# A nanobody against a tetratricopeptide repeat-like protein

The target is a tetratricopeptide repeat-like domain-containing protein from Oscillatoriophycideae, and the sequence used here may represent a single domain of it.

Target sequence: MDKYQNSSRKRFQQIITWASIVAFLGSTLYGAISTINHALTQPSPNAAVSPESQRQAQAQGYEVVLQREPENQAALEGLALTRLQMNSANAAIAPLEKLVKLYPERQDYKSMLEQIKQQGE

Starting nanobody sequence: QVQLQESGGGLVQPGGSLRLSCAASGSILSIITIGWYRQVPGKERELVATINLLGKTKFADSARGRFTISRGNAKNTVYLQMNNLKPEDTAVYYCWSLGFGSGPPDTWGQGTQVTVSS

Structure prediction before any mutation:
């Protein structure tokens, strides 16, 4: 077994598991954030888990999906919303522009994009 | 889905003040913009004030300088403080929200009557 293949697969599985757990917890109480073999940042409520670190990992999960499925609507929506929650409104512009292009009938996409662009003036 | 409940309407004399409240419940994390429209019978609903998730506000010219809009922190409530009310402010005031994502695009409250007369 190639050691490098095992390592890469393990990290990919950890990212997917983390993203799935965060999405699942959107409707449940805090404290169910699981420790995946990221051992450094996620053992318990008193660990160095921060909302910013959690949102950054969530955004990375959507970015991984978009590498394979660049027009995945749910991933584009999730990335835009997560970046807005990270107070990175400018970083939400690209996924929103793609959503407006793919779904020109969606007034919510257009409205959010316009509001963000007007704030940048 | 988001549900909106207005309160705080009523009868007030010219120059008086009212504070409208809109309580949002349901999938509130997807709310991009929330605020108030008003409607006089026989006319279309018109914007009064909105506030988005970034805190940016928008006001109709008729409201600017007399009305303020604010968002309660963890309570998911929006307030419209209306000062120096005039008879032309008489209308049904509707809370309105714009959601983001797969849910319904926008949501309206049931409306609350504001009447400004002596």
């Amino acid at each position: 077994m190639d050691k490098y293949q095992n390592s890469s697969r393990k990290r990919f599985q950890q990212i997917i598991t983390w993203a799935s757990i965060v999405a699942f917890l959107g409707s449940t109480l805090y404290g169910a954030i699981s420790t995946i073999n990221h051992a450094l940042t996620q053992p318990s409520p008193n660990a160095a888990v921060s909302p910013e670190s959690q949102r950054q990992a969530q955004a990375q999960g959507y970015e991984v999906v978009l590498q394979r499925e660049p027009e995945n609507q749910a991933a584009l929506e999730g990335l835009a919303l997560t970046r807005l929650q990270m107070n990175s409104a400018n970083a939400a512009i690209a996924p929103l522009e793609k959503l407006v292009k793919l779904y020109p009938e969606r007034q919510d996409y257009k409205s959010m994009l316009e509001q963000i662009k007007q704030q940048g003036e | 889905q988001v549900q909106l409940q207005e309160s705080g309407g009523g009868l007030v004399q010219p120059g008086g003040s009212l504070r409208l409240s809109c309580a949002a419940s349901g999938s509130i994390l997807s709310i991009i913009t929330i605020g108030w429209y008003r409607q006089v019978p026989g006319k279309e609903r018109e914007l009064v004030a909105t506030i988005n998730l970034l805190g940016k506000t928008k006001f109709a010219d008729s409201a600017r300088g007399r009305f303020t809009i604010s968002r309660g922190n963890a309570k998911n409530t929006v307030y419209l403080q209306m000062n120096n009310l005039k008879p032309e402010d008489t209308a049904v005031y509707y809370c309105w929200s714009l959601g983001f994502g797969s849910g319904p695009p926008d949501t309206w409250g049931q409306g609350t009557q504001v009447t400004v007369s002596s």

The site on the target is mostly helical. It combines hydrophobic and aromatic residues, including L81, L84, L96, Y109 and M112, with polar and charged ones such as E77, D108, Q115, Q119 and the loop residue R106. Numbering runs sequentially along each chain and follows no antibody scheme.

Each mutant is made from the running best and compared with it. All structures and effects on binding are computed, not measured.

## CDR3 and CDR2 against the helices

Changing F to Y at position 100 renders the binder less sticky toward the target in the prediction. In the starting design, this CDR3 phenylalanine nestles among the target's E77, L81, L96, Y109 and M112. The mutant cannot be placed reliably, but its added hydroxyl is plausibly costly to bury in such a largely nonpolar pocket. F100 stays.

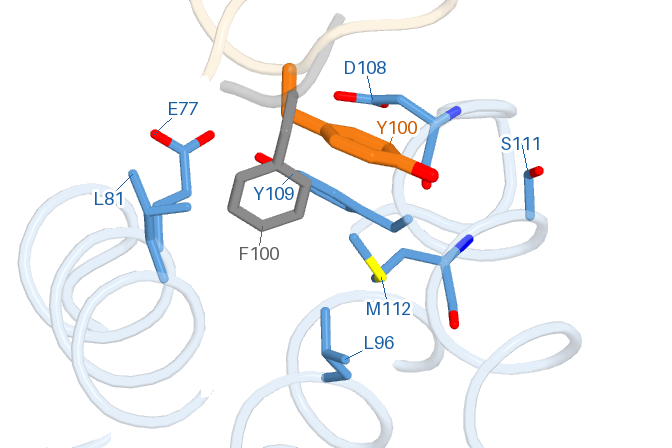
F to Y at position 100 is overlaid on the earlier pose near target L81, L96 and Y109, with the old side chain gray, the new one orange and target residues blue. In every panel, a dashed line is a polar contact in that particular model; the text counts only contacts that most of the models share.

Versus the running best, the mutant with L to R at position 53 is predicted to bind better. The CDR2 leucine rests against target L84, whereas arginine lies along target M112 and Q115 and forms a backbone hydrogen bond with Q115. The binder's I32 also gains contact with target D108 and a backbone hydrogen bond to Q115, and its N52 settles against that same glutamine. Arginine's flexible stem and polar tip may suit this boundary between greasy and polar surface. The substitution is carried forward.

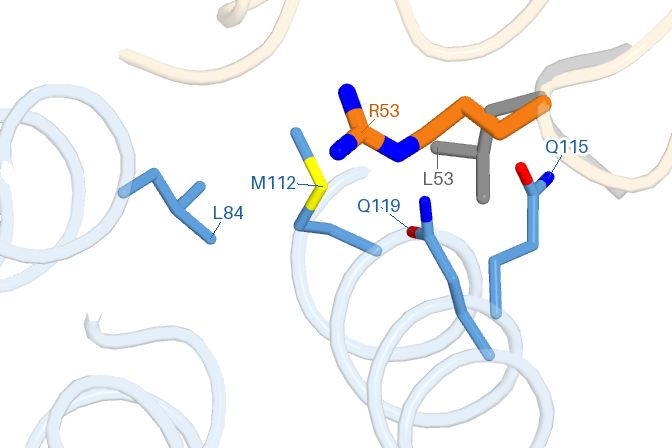
L to R at position 53 is shown near target L84, M112 and Q115, with the old binder overlaid on the new pose.

Substituting S to W at position 102 pushes predicted binding downward. The CDR3 serine makes a backbone hydrogen bond to target E77, while the mutant has no dependable pose. A bulky indole may keep the loop from lying as it did, and S102 is retained.

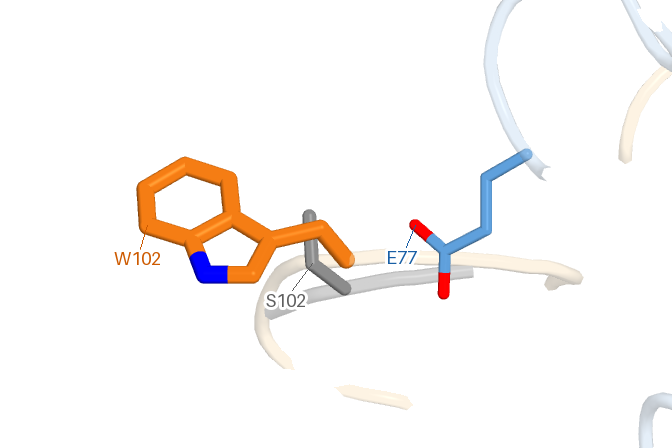
S to W at position 102 is shown beside target E77.

## CDR1 and the length of CDR3

Combining S to T at position 30, I to N at position 32, T to I at position 33 and F to Y at position 100 leaves the modelled binder far less sticky. Beforehand, the binder's S30 meets target L81, its I32 lies against D108, S111 and M112, its T33 grazes Q115, and its F100 fills the pocket. Afterward, no trustworthy arrangement emerges. The tyrosine is already unfavorable alone and a polar residue at 32 may add to the cost, but the effects cannot be separated. None is kept.

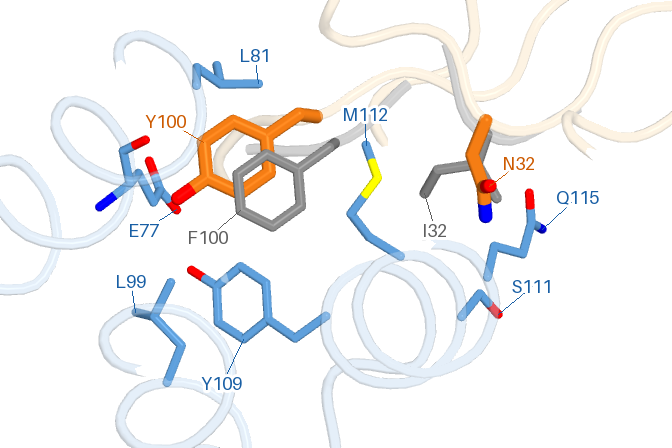
F to Y at position 100 and I to N at position 32 are overlaid on the earlier pose near target L81, Y109, M112 and Q115.

Compared with the running best, G to S at position 103 gives better computed binding. Neither residue holds a steady contact with the target, and backbone hydrogen bonds from binder G101 to target R106 and from binder S102 to target E77 are lost. The contacts do not explain the gain. This mutant becomes the running best.

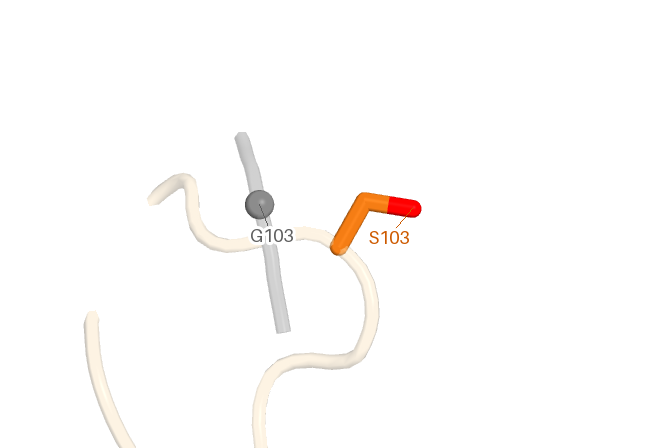
G to S at position 103 is shown with no target residue near enough to draw.

Changing L to F at position 98 drives predicted binding sharply downward. This CDR3 leucine leans on target D108, and with phenylalanine the binder's placement becomes uncertain. The larger, rigid ring may not fit the available space. L98 remains.

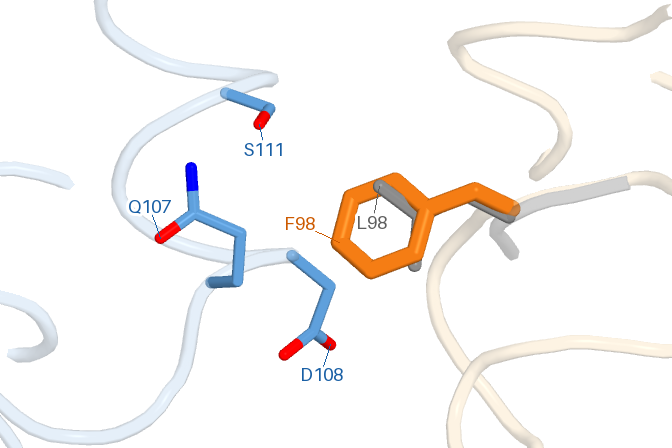
L to F at position 98 is overlaid on the earlier pose beside target Q107, D108 and S111.

Together, R to Q at position 53, L to K at position 98, G to Q at position 101 and S to N at position 102 are expected to make the binder far less sticky. The set replaces the arginine lying against target M112, the leucine and glycine that engage target D108, and a serine that brushes target R106 and D108. No credible pose results, and no single substitution can be blamed. All are discarded.

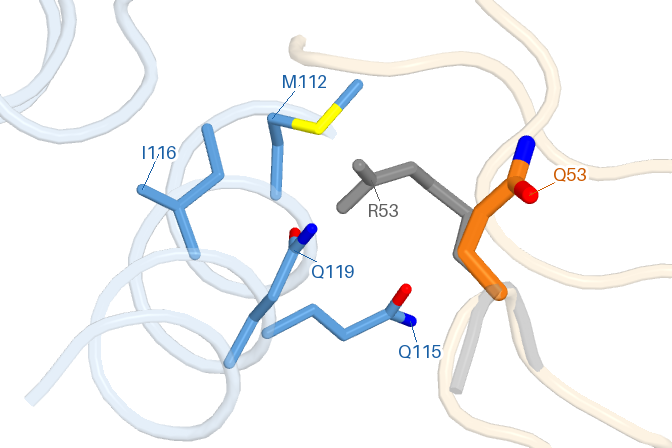
R to Q at position 53 is overlaid on the earlier pose near target M112, Q115, I116 and Q119.

Against the running best, the mutant with G to D at position 101 is predicted to bind far worse. The CDR3 glycine forms a backbone hydrogen bond with target D108, while the mutant's contacts are unresolved. Adding a side chain may crowd this close approach, and a carboxylate could also be repelled by the target's D108 and E77. Glycine is kept.

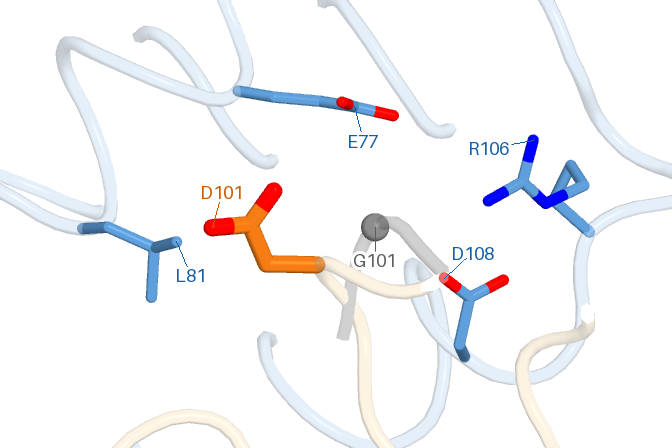
G to D at position 101 is overlaid on the earlier pose among target E77, L81, R106 and D108.

Substituting I to Y at position 32 sends computed binding steeply downward. The CDR1 isoleucine fits against target D108, S111 and M112 and makes a backbone hydrogen bond to Q115. Tyrosine yields no reliable complex, suggesting that this spot suits a compact aliphatic group better than a long ring with a polar tip. I32 stays.

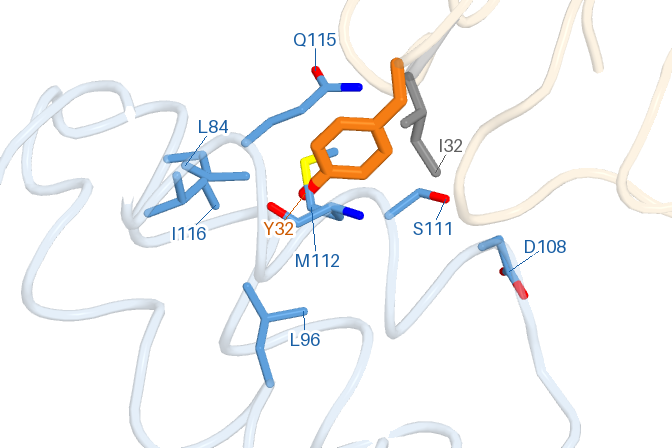
I to Y at position 32 is overlaid on the earlier pose near target D108, S111, M112 and Q115.

Changing G to Y at position 101 renders the modelled binder much less sticky. The pose that brings glycine's backbone to target D108 is no longer found with any certainty. Because tyrosine is neutral, charge alone cannot account for the losses at this position, and limited room or a need for glycine's backbone angles seems likelier. The running best is unchanged.

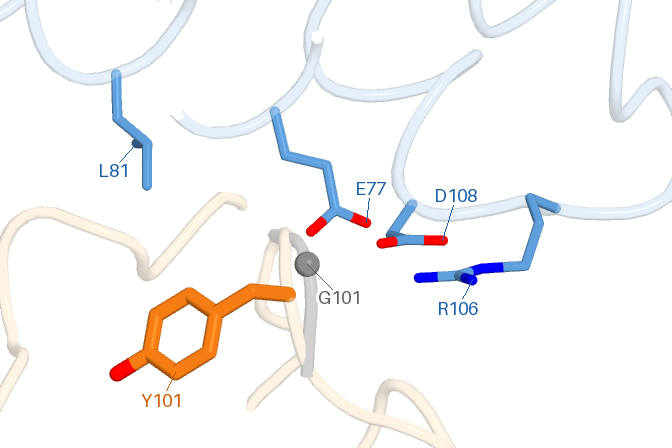
G to Y at position 101 is overlaid on the earlier pose near target E77, L81, R106 and D108.

## Around the target's Q115

Versus the running best, T to Y at position 33 gives worse predicted binding. The CDR1 threonine hydrogen-bonds to target Q115, whereas tyrosine presses against M112 and Q115, and the binder shifts. Its R53 and L54 now reach target Q85, with L54 also meeting M86, but its I32 loses target D108, S111 and the backbone bond to Q115. The new contacts apparently do not repay those surrendered, and the substitution is dropped.

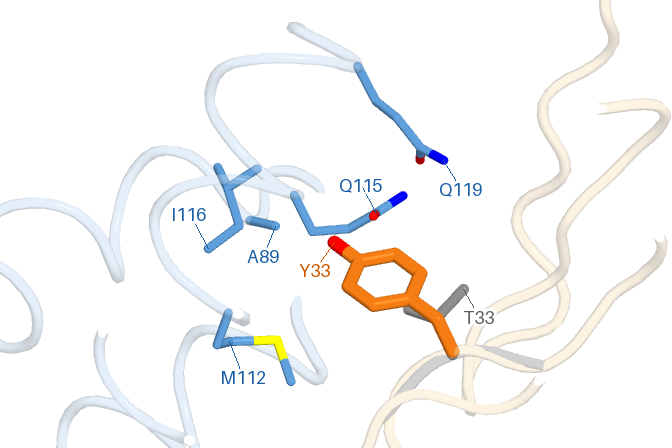
T to Y at position 33 is shown near target M112, Q115 and I116, with the old binder overlaid on the new pose.

Combining T to N at position 33, L to I at position 54, G to L at position 99 and P to G at position 104 pushes predicted binding upward. The binder's N33 preserves the hydrogen bond to target Q115, while its I54 keeps target Q118 and Q119 but lets go of Q115. Position 99 still only skims target D108, and position 104 has no lasting contact either way. Binder S102 regains its backbone bond to target E77 as binder I32 loses its own to Q115. No one substitution can take the credit, and the whole set is carried forward.

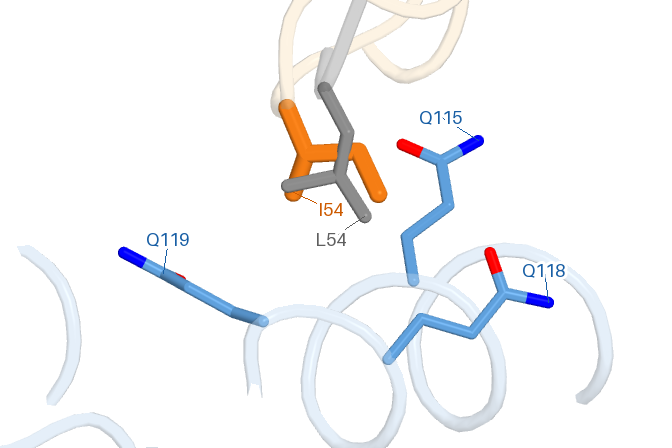
L to I at position 54 is shown beside target Q115, Q118 and Q119.

Substituting R to Y at position 53 makes the binder far less sticky in the calculation. Like arginine, tyrosine touches target M112 and forms the backbone bond to Q115, and it also reaches I116. Elsewhere, binder I54 gains target Q115, and binder S102 switches its backbone bond from target E77 to R106. These contacts do not explain so large a loss, although arginine's charge or flexibility may matter. R53 is retained.

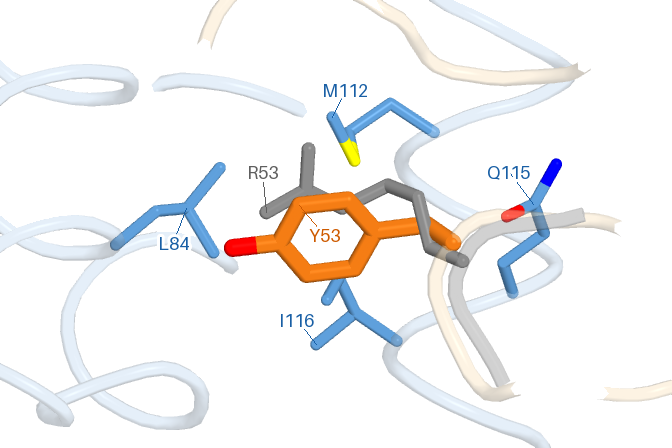
R to Y at position 53 is shown among target L84, M112, Q115 and I116.

## The CDR1 edge and CDR3

Relative to the running best, the mutant with S to G at position 30 is expected to bind worse. At this stage the CDR1 serine has no persistent target contact, and glycine only brushes target L81 and M112. The cause may lie within the binder, since glycine can loosen a loop. S30 stays.

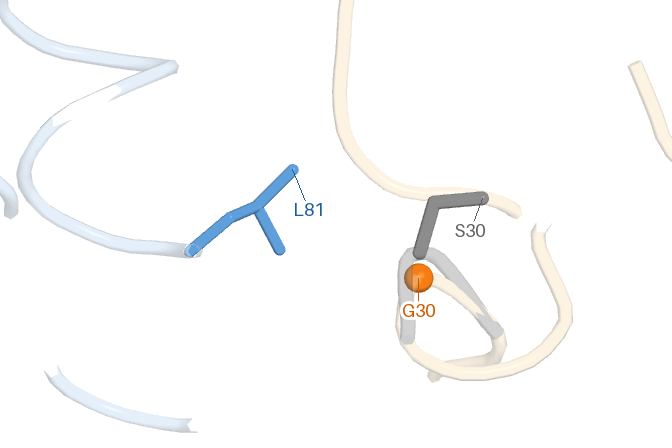
S to G at position 30 is shown near target L81.

Changing L to V at position 98 moves predicted binding essentially nowhere. Leucine by now only grazes target S111, and valine makes no consistent contact. Binder I32 recovers its backbone bond to target Q115, while binder S102 loses its bond to target E77. The position seems to tolerate a smaller aliphatic residue more readily than the ring tried earlier. With no gain, L98 is kept.

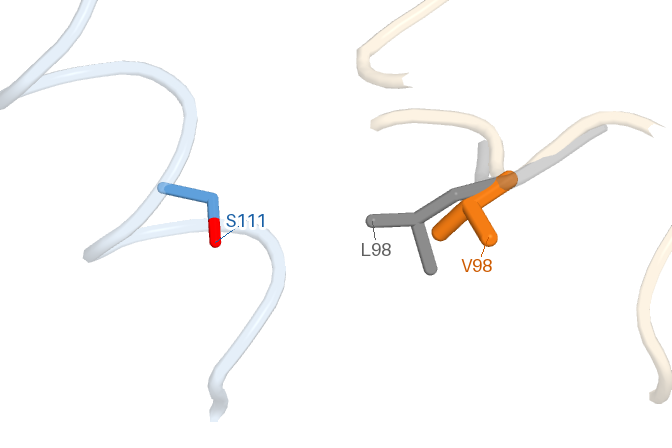
L to V at position 98 is shown beside target S111.

Substituting G to K at position 101 is predicted to render the binder far less sticky. Glycine's backbone bond to target D108 gives way to an undetermined pose. Lysine might seem a natural partner for the target's acidic D108 and E77, but complementary charge is probably of little use where a side chain cannot be accommodated. The mutant is set aside.

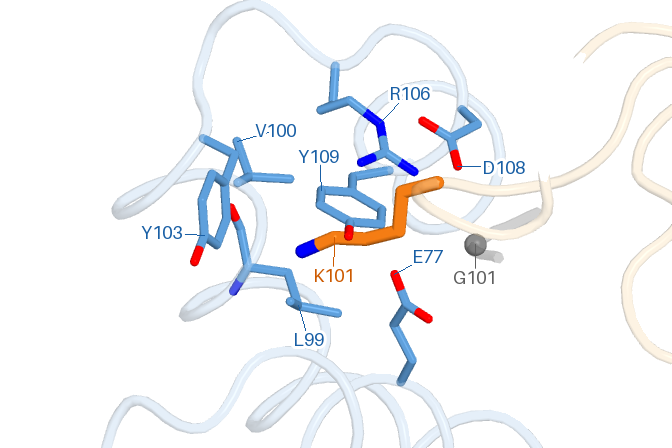
G to K at position 101 is overlaid on the earlier pose near target E77, R106, D108 and Y109.

Versus the running best, G to T at position 101 gives far worse computed binding. Even this small, neutral residue leaves no convincing pose in place of the one bonded to target D108. Threonine's branched side chain restricts the backbone, which fits the inference that the loop needs glycine's size or conformational freedom. G101 remains.

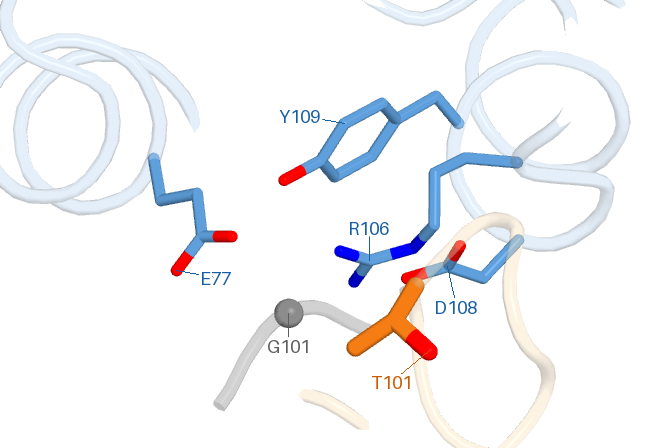
G to T at position 101 is overlaid on the earlier pose among target E77, R106, D108 and Y109.

Changing L to V at position 29 pushes modelled binding upward. The CDR1 leucine touches only target Q85, whereas valine meets L81, L84 and Q85. The binder's I32 also regains its backbone bond to target Q115, and its R53 again lies against that glutamine. The shorter side chain may let CDR1 seat more closely on the target's leucines. The substitution is kept.

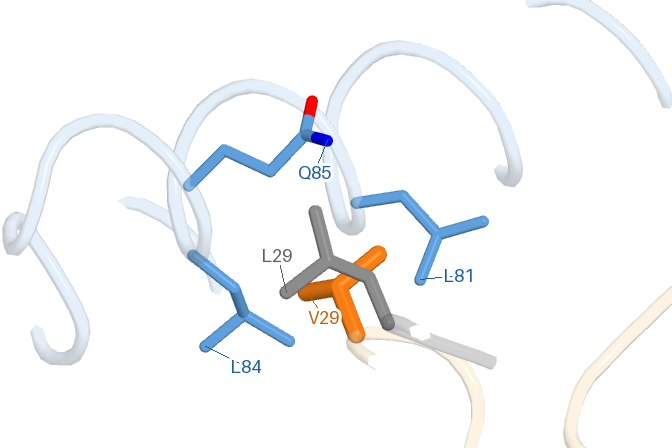
L to V at position 29 is shown against target L81, L84 and Q85.

## The interface as a whole

This last mutant is the overall best, with a confidently modelled interface and far better predicted binding than the starting nanobody. Its new residues are V29, N33, R53, I54, L99, S103 and G104.

Final sequence: QVQLQESGGGLVQPGGSLRLSCAASGSIVSIINIGWYRQVPGKERELVATINRIGKTKFADSARGRFTISRGNAKNTVYLQMNNLKPEDTAVYYCWSLLFGSSGPDTWGQGTQVTVSS

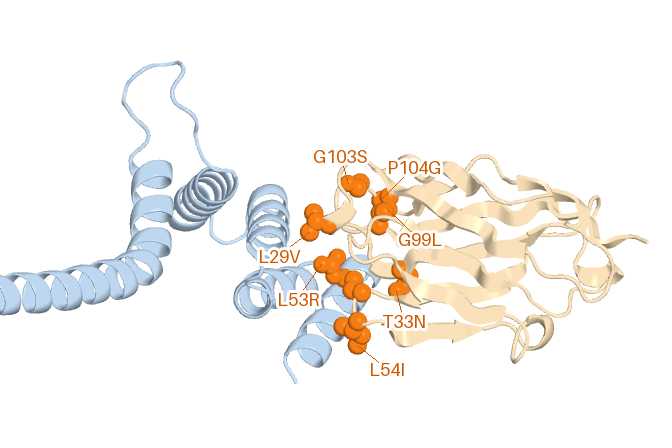
The final complex is shown with the target pale blue, the binder pale orange and the side chains that differ from the start as orange spheres.

In the binder's CDR3, the predictions favor phenylalanine at 100 for the pocket lined by target L81, L96, Y109 and M112. Beside it they favor glycine at 101 and a small residue such as serine at 102, which make backbone bonds to target D108 and E77 respectively. In CDR1 they favor compact aliphatic groups, with V29 against target L81 and L84 and I32 against target D108, S111 and M112.

Around the target's Q115, the preference is for a small hydrogen-bonding residue at binder position 33 and arginine at 53, with N52 alongside and an aliphatic residue at 54 reaching target Q118 and Q119. Serine is favored over glycine at binder positions 30 and 103, despite lacking steady contact.

The predictions argue against any side chain at 101, an added hydroxyl at 100, and aromatic rings at 32, 33, 53, 98 or 102. Outside the phenylalanine pocket, they favor close fit over aromatic bulk.